Researcher: The binder, an antibody Fv, covers a helix and the neighbouring strand of an HMA domain-containing protein from Pentapetalae. Its heavy (HC) and light (LC) chains are each numbered sequentially.

Target: MANVVELKVGLHCDECIKKILRAIKKIEDIETYDIDKQLSKVTVTGNVTTEEVIKVIHKVGKQASNWGQQEPSADNCYSYSV

Starting binder: VH: QVQLVQSGAEVKKPGSSVKVSCKASGGSLDLLFISWVRQAPGQGLEWMGWIFSILGSTNYAQKFQGRVIITADESSNTAYMELNSLKSEDTAVYYCAKLYNYIMGIRLILNDPDFDIWGQGTMVTVSS VL: DIVLTQTPLSLPVSLGDQASISCRSSQSVVFSDGDTYLHWYLQKPGQSPKLLIYKVSNRASGVPDRFSGSGSGTDFTLKISRVEAEDLGVYFCSQLDLSDRITFGAGTKLELK

Backbone model:
Amino acid sequence: MANVVELKVGLHCDECIKKILRAIKKIEDIETYDIDKQLSKVTVTGNVTTEEVIKVIHKVGKQASNWGQQEPSADNCYSYSV
Amino acid sequence: QVQLVQSGAEVKKPGSSVKVSCKASGGSLDLLFISWVRQAPGQGLEWMGWIFSILGSTNYAQKFQGRVIITADESSNTAYMELNSLKSEDTAVYYCAKLYNYIMGIRLILNDPDFDIWGQGTMVTVSS
Amino acid sequence: DIVLTQTPLSLPVSLGDQASISCRSSQSVVFSDGDTYLHWYLQKPGQSPKLLIYKVSNRASGVPDRFSGSGSGTDFTLKISRVEAEDLGVYFCSQLDLSDRITFGAGTKLELK
């Protein structure tokens, strides 16, 4: 059964977007991806839950919240060797 | 801005293969849908396929299915197009290009770039 | 796959003429965002193609306003209000389909009489 997961995530540079995509890609049940840099919005569909997607995003050091909630804390978009 | 630089011209015999490279500079190739488009002398443009390497996705034109292999190497920021079983009809200029920011099922709404990007083209001549 | 039929294949003009190029698609394609991904490219001699019009009617950056695109469904048109020498070359339409495949028209050569 397909769910729609909509998240607010800091998406200020290509390295941030790459981190997010690589993290989310590890979830095998995702059907579609939508990255909106202007809105700082990540949308995925598939047999996934909001909690699962937030967890993998947190693992790469990015903050995420449900779309329409309090804005995520400012993230450093800069990709560094740490 | 991202630039695409292709490998040099090649002369091939019928029945052989060719592999053309396309190196990106000024940005990551991984976030681009890289298409390969060819143009025979005096003819129009013919789309061969695309790769979106960060998600491991490819799509090929039906005409080239089974003969073309499109790959990418993240560490060298380079895409490749290999065309097998060459015929004289395959004589053409081969372009790599970023044509779209969006395909069905993978929507990437990125600020930059909204423009097309074309490599300089690679002439491949197939003659006996 | 979509077939794009361009007419005419050759369009002789004098500088200052109006020019009109047609692209007909074998099927109507509208994406979920309401857009049709029908683009126009210009290829000048010895050069790679360059985007001129995207999504039917939007001019790419740096494209003069003498170029306009229009159409819907299966019928699309590129117009040049006053042809200049730098406009000579081959014009291609292109369309992205719902299977994420790309098709080009055969091209229209805009050339001096």
């Amino acid at each position: 059964m397909a769910n729609v997961v909509e998240l607010k995530v800091g998406l200020h540079c290509d390295e941030c977007i790459k981190k997010i995509l690589r993290a989310i890609k590890k979830i095998e049940d995702i059907e579609t991806y939508d990255i909106d840099k202007q809105l700082s919005k990540v949308t995925v569909t598939g047999n996934v839950t909001t909690e699962e997607v937030i967890k993998v995003i947190h693992k790469v050091g990015k903050q995420a919240s449900n779309w329409g909630q309090q804005e995520p804390s400012a993230d450093n978009c800069y990709s560094y060797s740490v | 801005q991202v630039q695409l630089v292709q490998s040099g011209a090649e002369v091939k015999k019928p029945g052989s293969s060719v592999k053309v490279s396309c190196k990106a500079s000024g940005g990551s190739l991984d976030l681009l849908f890289i298409s390969w488009v060819r143009q025979a002398p005096g003819q129009g443009l013919e789309w061969m396929g695309w790769i979106f390497s960060i998600l491991g996705s490819t799509n090929y034109a039906q005409k080239f299915q089974g003969r073309v292999i499109i790959t990418a190497d993240e560490s060298s920021n380079t895409a490749y197009m290999e065309l097998n079983s060459l015929k004289s009809e395959d004589t053409a200029v081969y372009y790599c290009a970023k044509l779209y920011n969006y395909i069905m099922g993978i929507r990437l709404i990125l600020n930059d770039p909204d423009f097309d990007i074309w490599g300089q083209g690679t002439m491949v001549t197939v003659s006996s | 796959d979509i077939v794009l039929t361009q007419t005419p294949l050759s369009l002789p003009v004098s500088l200052g003429d109006q020019a009109s190029i047609s692209c007909r698609s074998s099927q109507s394609v509208v994406f979920s965002d309401g857009d049709t991904y029908l683009h126009w490219y210009l290829q000048k001699p010895g050069q790679s193609p360059k985007l001129l019009i995207y999504k039917v009617s939007n001019r790419a950056s740096g494209v003069p306003d003498r170029f306009s695109g229009s159409g819907s469904g299966t019928d699309f048109t590129l117009k040049i209000s006053r042809v200049e020498a730098e406009d000579l070359g081959v014009y291609f339409c292109s369309q992205l389909d719902l299977s994420d495949r790309i098709t080009f028209g055969a091209g229209t050569k805009l050339e001096l009489k």

Modeller: HC CDR-H1 and CDR-H2 lie against the target helix, from D14 to K25, while CDR-H3 pairs backbone to backbone with target Y33, I35 and K37. All structures and effects on binding here are a model's predictions, not measurements.

Researcher: Suppose HC L55A+G105A were present. Would this become a poorer binder?

Modeller: Yes, a poorer one is predicted, so the start remains our reference. HC L55 in CDR-H2 rests against target K25, and HC G105 in CDR-H3 makes a backbone hydrogen bond with target Y33. The new design cannot be placed reliably, leaving the responsible swap unknown.

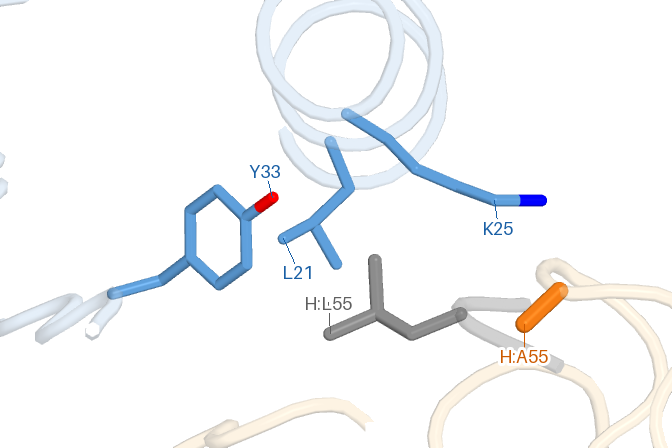
HC L55A near target L21, K25 and Y33, with the old side chain gray, the new one orange and target residues blue. These views use one predicted model apiece and draw its polar contacts as dashes; the text counts only contacts that most of the models share.

Researcher: Is HC L31D+L55I enhancing, neutral or detrimental for affinity?

Modeller: Strongly detrimental, in the prediction. HC L31 in CDR-H1 nestles against target D14, I17 and K18. Aspartate would plausibly lose that greasy contact and repel target D14, but the binding geometry is uncertain and isoleucine at HC 55 may contribute.

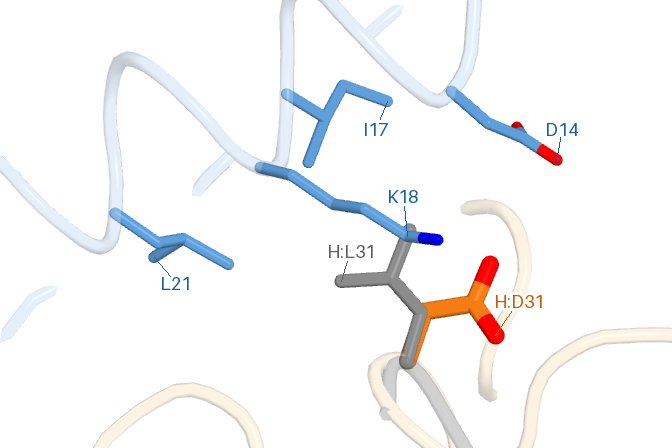
HC L31D beside target D14, I17, K18 and L21.

Researcher: Were the binder to carry HC I54L + LC R101T, how would it fare?

Modeller: Likely on par with the reference, which stays. Leucine at HC 54 in CDR-H2 covers target K18, L21 and R22 just as isoleucine does. LC 101 in CDR-L3 has no consistent contact in either form.

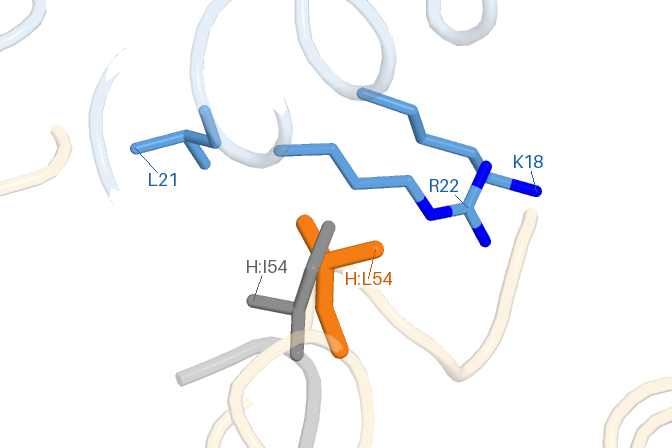
HC I54L beside target K18, L21 and R22.

Researcher: Does HC S28G strengthen binding?

Modeller: No, predicted binding stays about the same, and the swap is dropped. CDR-H1 loses the serine's hydrogen bond to target K18, while HC L55 reaches target L21 and HC L110 meets target K37. That bond seems dispensable, or these contacts offset it.

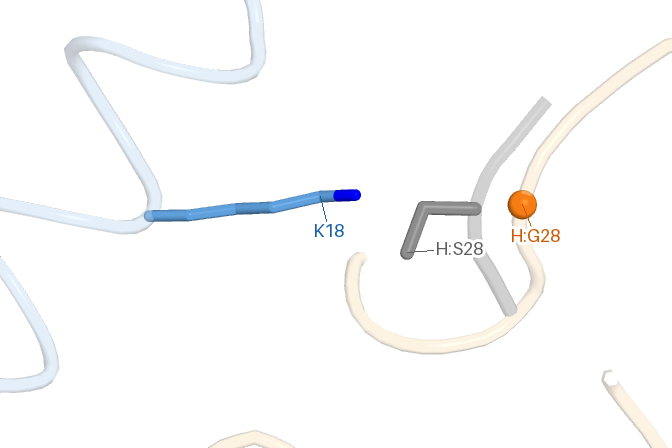
HC S28G near target K18.

Researcher: What is the impact of HC D30S+G105T on binding strength?

Modeller: Computed strength increases, making this design the reference. HC D30 in CDR-H1 only grazes target K18, whereas serine settles against it. Threonine at HC 105 keeps the backbone bond to target Y33, and HC L55 gains contact with target L21. This pair alone cannot tell us which swap helps.

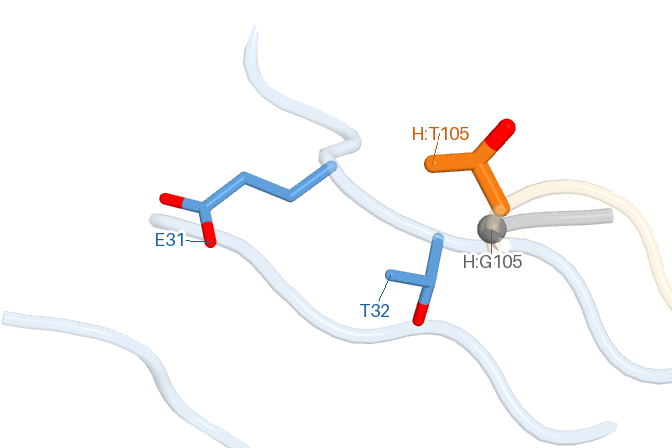
HC G105T near target E31 and T32.

Researcher: Suppose we add HC L31Y+L55F. Would the binder be poorer?

Modeller: Yes, it is expected to be. The tyrosine keeps leucine's contacts, hydrogen-bonds to target D14 and reaches target L21. The phenylalanine touches target L21, K25 and Y33 as before, but HC S30 leaves target K18. Perhaps the rings are too bulky, though the contacts give no clear explanation.

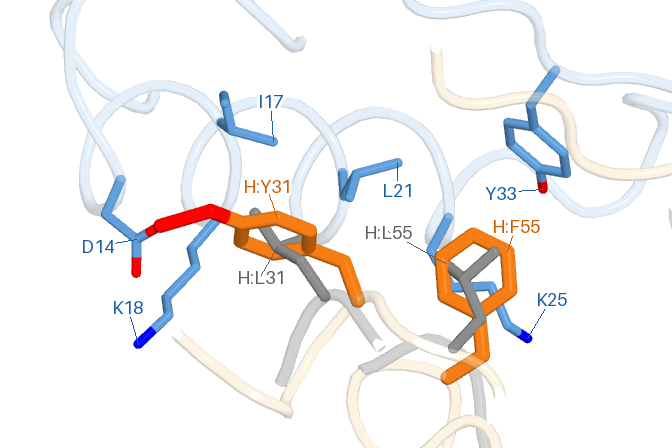
HC L31Y+L55F among target D14, I17, K18, L21, K25 and Y33.

Researcher: How would you classify HC L55Q alone?

Modeller: As detrimental to predicted affinity. Glutamine replaces leucine's nonpolar contacts at target L21 and K25 with hydrogen bonds involving backbone atoms, and also bonds to and rests on target Y33. Framework HC E74 gains a salt bridge to target K18, while HC S30 loses that lysine. The polar bonds presumably fail to repay the lost hydrophobic fit.

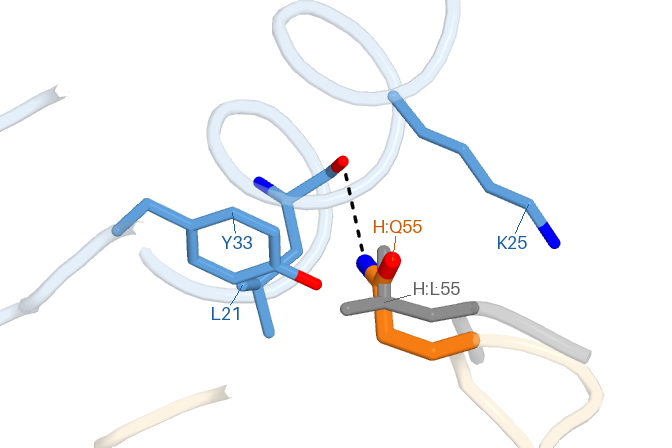
HC L55Q beside target L21, K25 and Y33.

Researcher: How would a design with HC I54L + LC S32R compare?

Modeller: Likely far better than the reference, which it replaces. LC S32 in CDR-L1 has no lasting contact, but arginine reaches target T32 and forms a salt bridge with target D34. HC L54 keeps the same helix partners. HC L108 gains target L21, while HC S30 and L55 lose contacts with the helix. The earlier design with HC I54L was neutral, which points toward the arginine, but its other residues differed.

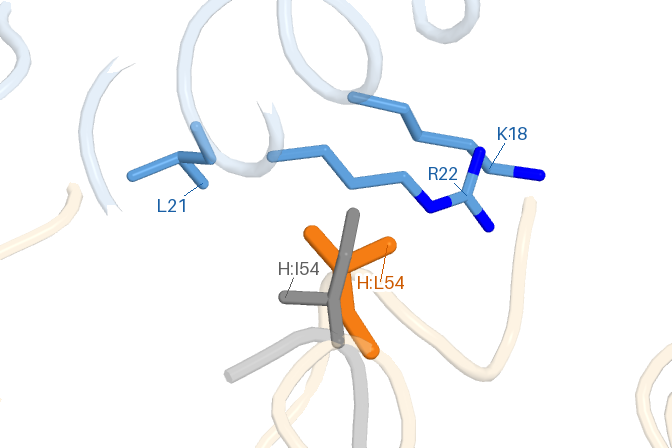
HC I54L against target K18, L21 and R22.

Researcher: Does the reversal HC T105G strengthen binding?

Modeller: Yes, modelled binding strengthens, and this becomes the reference. The backbone bond to target Y33 persists, and HC F52 and I106 now press on target L21. Glycine may let the loop seat more closely. LC R32 loses target T32 and D34, so its salt bridge appears inessential. The result also suggests that HC D30S drove the earlier gain when paired with threonine.

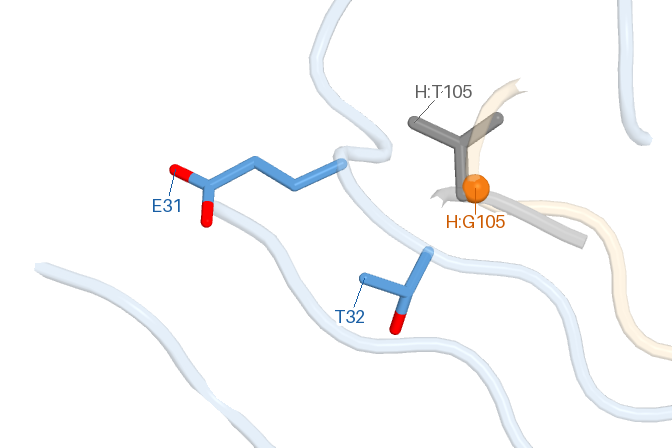
HC T105G near target E31 and T32.

Researcher: What does HC G27Y+L110F do to binding strength?

Modeller: Predicted strength decreases. HC 27 in CDR-H1 merely brushes target D14 either way. In CDR-H3, phenylalanine firms up faint contacts with target I17 and K37, and HC Y102 engages target T32 and D34. However, HC S28 loses its backbone bond and packing with target D14, and HC E74 its salt bridge to target R22. Those losses on the helix may outweigh the gains.

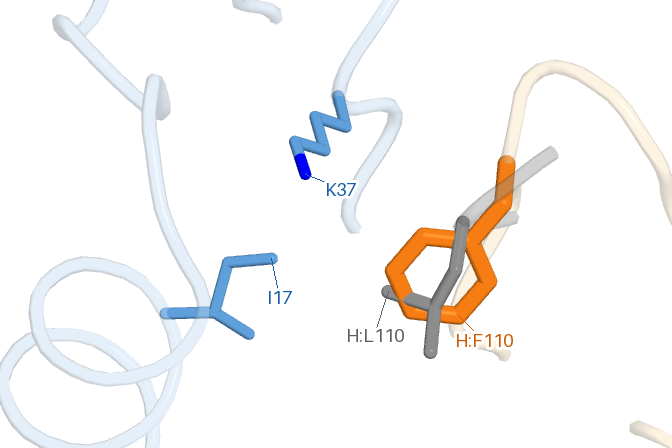
HC L110F beside target I17 and K37.

Researcher: Suppose HC R107L+I109R were present. Would binding be poorer?

Modeller: No, it is predicted to be about as good, and the reference stands. The salt bridge to target D34 moves along CDR-H3 from HC 107 to 109, though HC L108 loses target L21. Both swapped positions keep their backbone bonds, spanning target Y33, I35 and K37. Strand pairing uses main-chain atoms, which probably explains the tolerance.

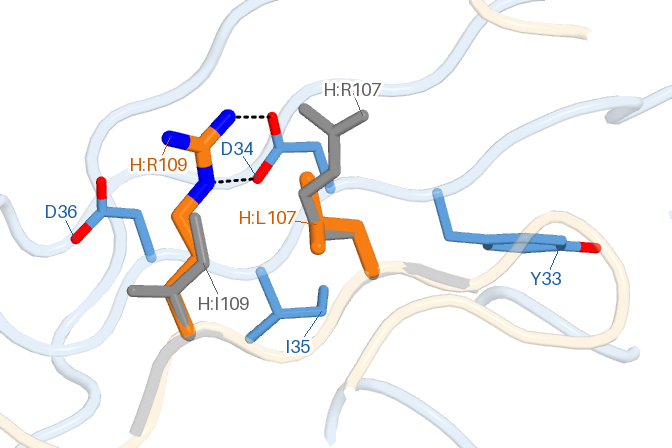
HC R107L+I109R along target Y33, D34, I35 and D36.

Researcher: Is HC G105H+N111Q enhancing, neutral or detrimental?

Modeller: Detrimental, as computed. Histidine keeps the bond to target Y33 and adds one to the backbone of target E31, and LC R32 regains target T32 and D34. HC 111 in CDR-H3 still only skims target Q38. But HC I106 leaves target L21 and HC D112 leaves target Q38. A side chain at HC 105 may unseat the loop, although the swaps are not separated.

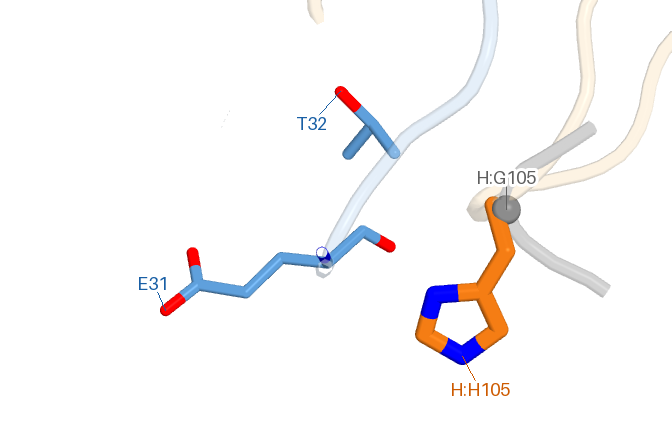
HC G105H near target E31 and T32.

Researcher: Were the binder to carry HC I106W+D112H, how would it fare?

Modeller: Likely far worse than the reference. Both lie in CDR-H3. Tryptophan touches target L21 and Y33 like isoleucine, but HC F52 loses target L21, possibly through crowding. Histidine gives up the aspartate's contact with target Q38. Either swap could be responsible.

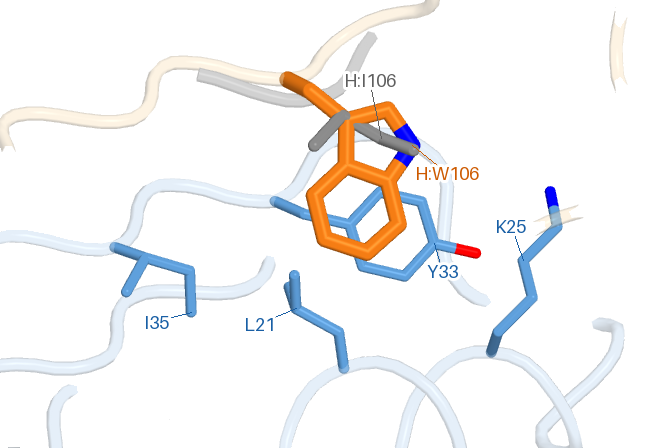
HC I106W among target L21, K25, Y33 and I35.

Researcher: Does HC L108R strengthen binding?

Modeller: No, predicted binding gets much weaker. This CDR-H3 leucine sits on target L21 and I35, bridging helix and strand, whereas arginine only grazes target K37. The binder shifts, bringing HC L55 onto target Y33 but pulling HC S28 off target D14 and HC S30 off target K18. The hydrophobic patch apparently cannot accommodate a charge.

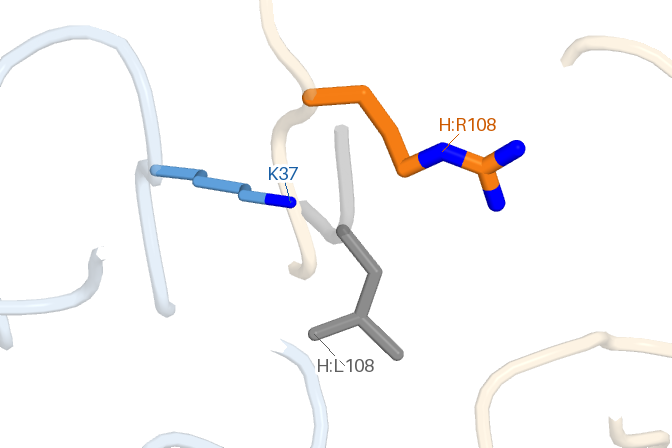
HC L108R near target K37, with the old binder laid onto the new pose.

Researcher: What impact does HC G105F have?

Modeller: Expected binding strength falls sharply. The backbone bond survives, the ring and HC L55 both gain packing on target Y33, and LC R32 bridges to target D34. Yet HC S28 loses target D14 and HC L31 loses target I17. Bulk here may lever CDR-H1 away from the helix, consistent with glycine outperforming threonine.

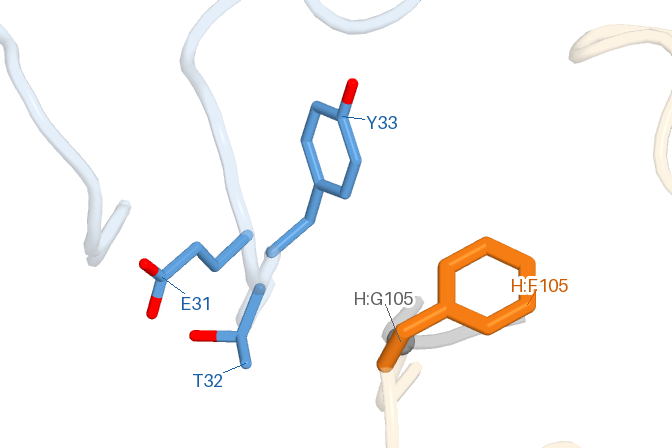
HC G105F beside target E31, T32 and Y33.

Researcher: Suppose HC I109P were present. Would the binder be poorer?

Modeller: Yes, far poorer in the prediction. Isoleucine makes backbone bonds with target I35 and K37 and leans on target D36. Proline only rests against target I35, and HC D112 loses target Q38. Lacking an amide hydrogen, proline presumably breaks the strand pairing that arginine preserved.

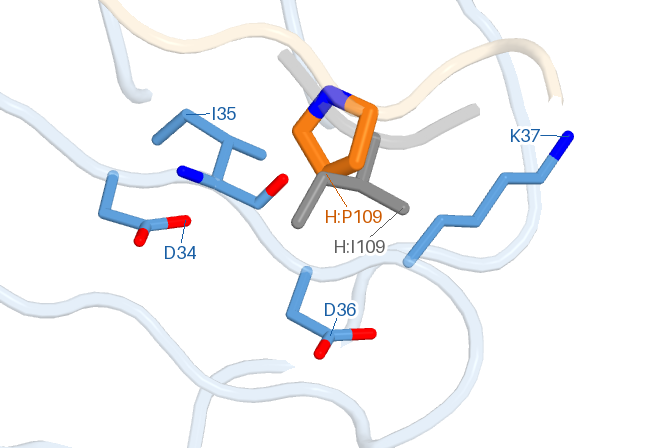
HC I109P along target D34, I35, D36 and K37.

Researcher: Which design is best overall?

Modeller: The one carrying HC D30S+I54L + LC S32R, with glycine restored at HC 105. It is predicted to bind far better than the start, with a confidently modelled interface.

Final binder: VH: QVQLVQSGAEVKKPGSSVKVSCKASGGSLSLLFISWVRQAPGQGLEWMGWIFSLLGSTNYAQKFQGRVIITADESSNTAYMELNSLKSEDTAVYYCAKLYNYIMGIRLILNDPDFDIWGQGTMVTVSS VL: DIVLTQTPLSLPVSLGDQASISCRSSQSVVFRDGDTYLHWYLQKPGQSPKLLIYKVSNRASGVPDRFSGSGSGTDFTLKISRVEAEDLGVYFCSQLDLSDRITFGAGTKLELK

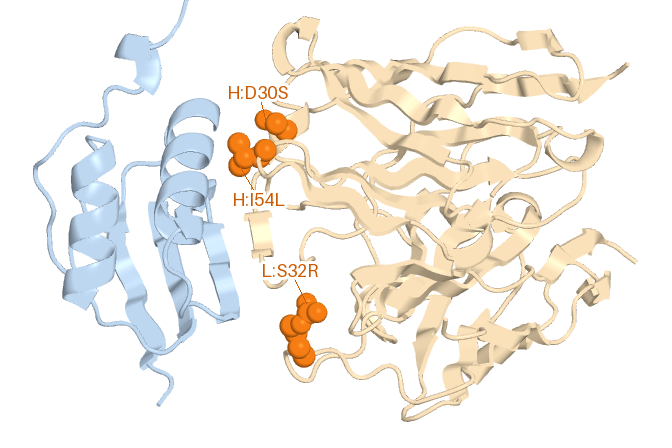
The final complex, with the target pale blue, the binder pale orange and side chains that differ from the start as orange spheres.

Researcher: What does this target want from a binder?

Modeller: The predictions favor a CDR-H3 backbone that pairs with target Y33, I35 and K37 through HC 105, 107 and 109. Glycine suits HC 105, while HC 107 and 109 tolerate trading an aliphatic residue and an arginine near target D34.

Over the helix and the patch around target L21 and I35, they favor aliphatic side chains at HC 31, 54, 55, 106 and 108, with the clearest evidence for leucine at HC 55 and 108. Serine at HC 30, beside target K18, and arginine at LC 32 both belong to improved designs, though neither is tested alone.

They disfavor proline at HC 109, bulk at HC 105, glutamine at HC 55 and arginine at HC 108. Designs that add aromatic rings also fare worse, even when they gain contacts, often while loosening their hold on the helix.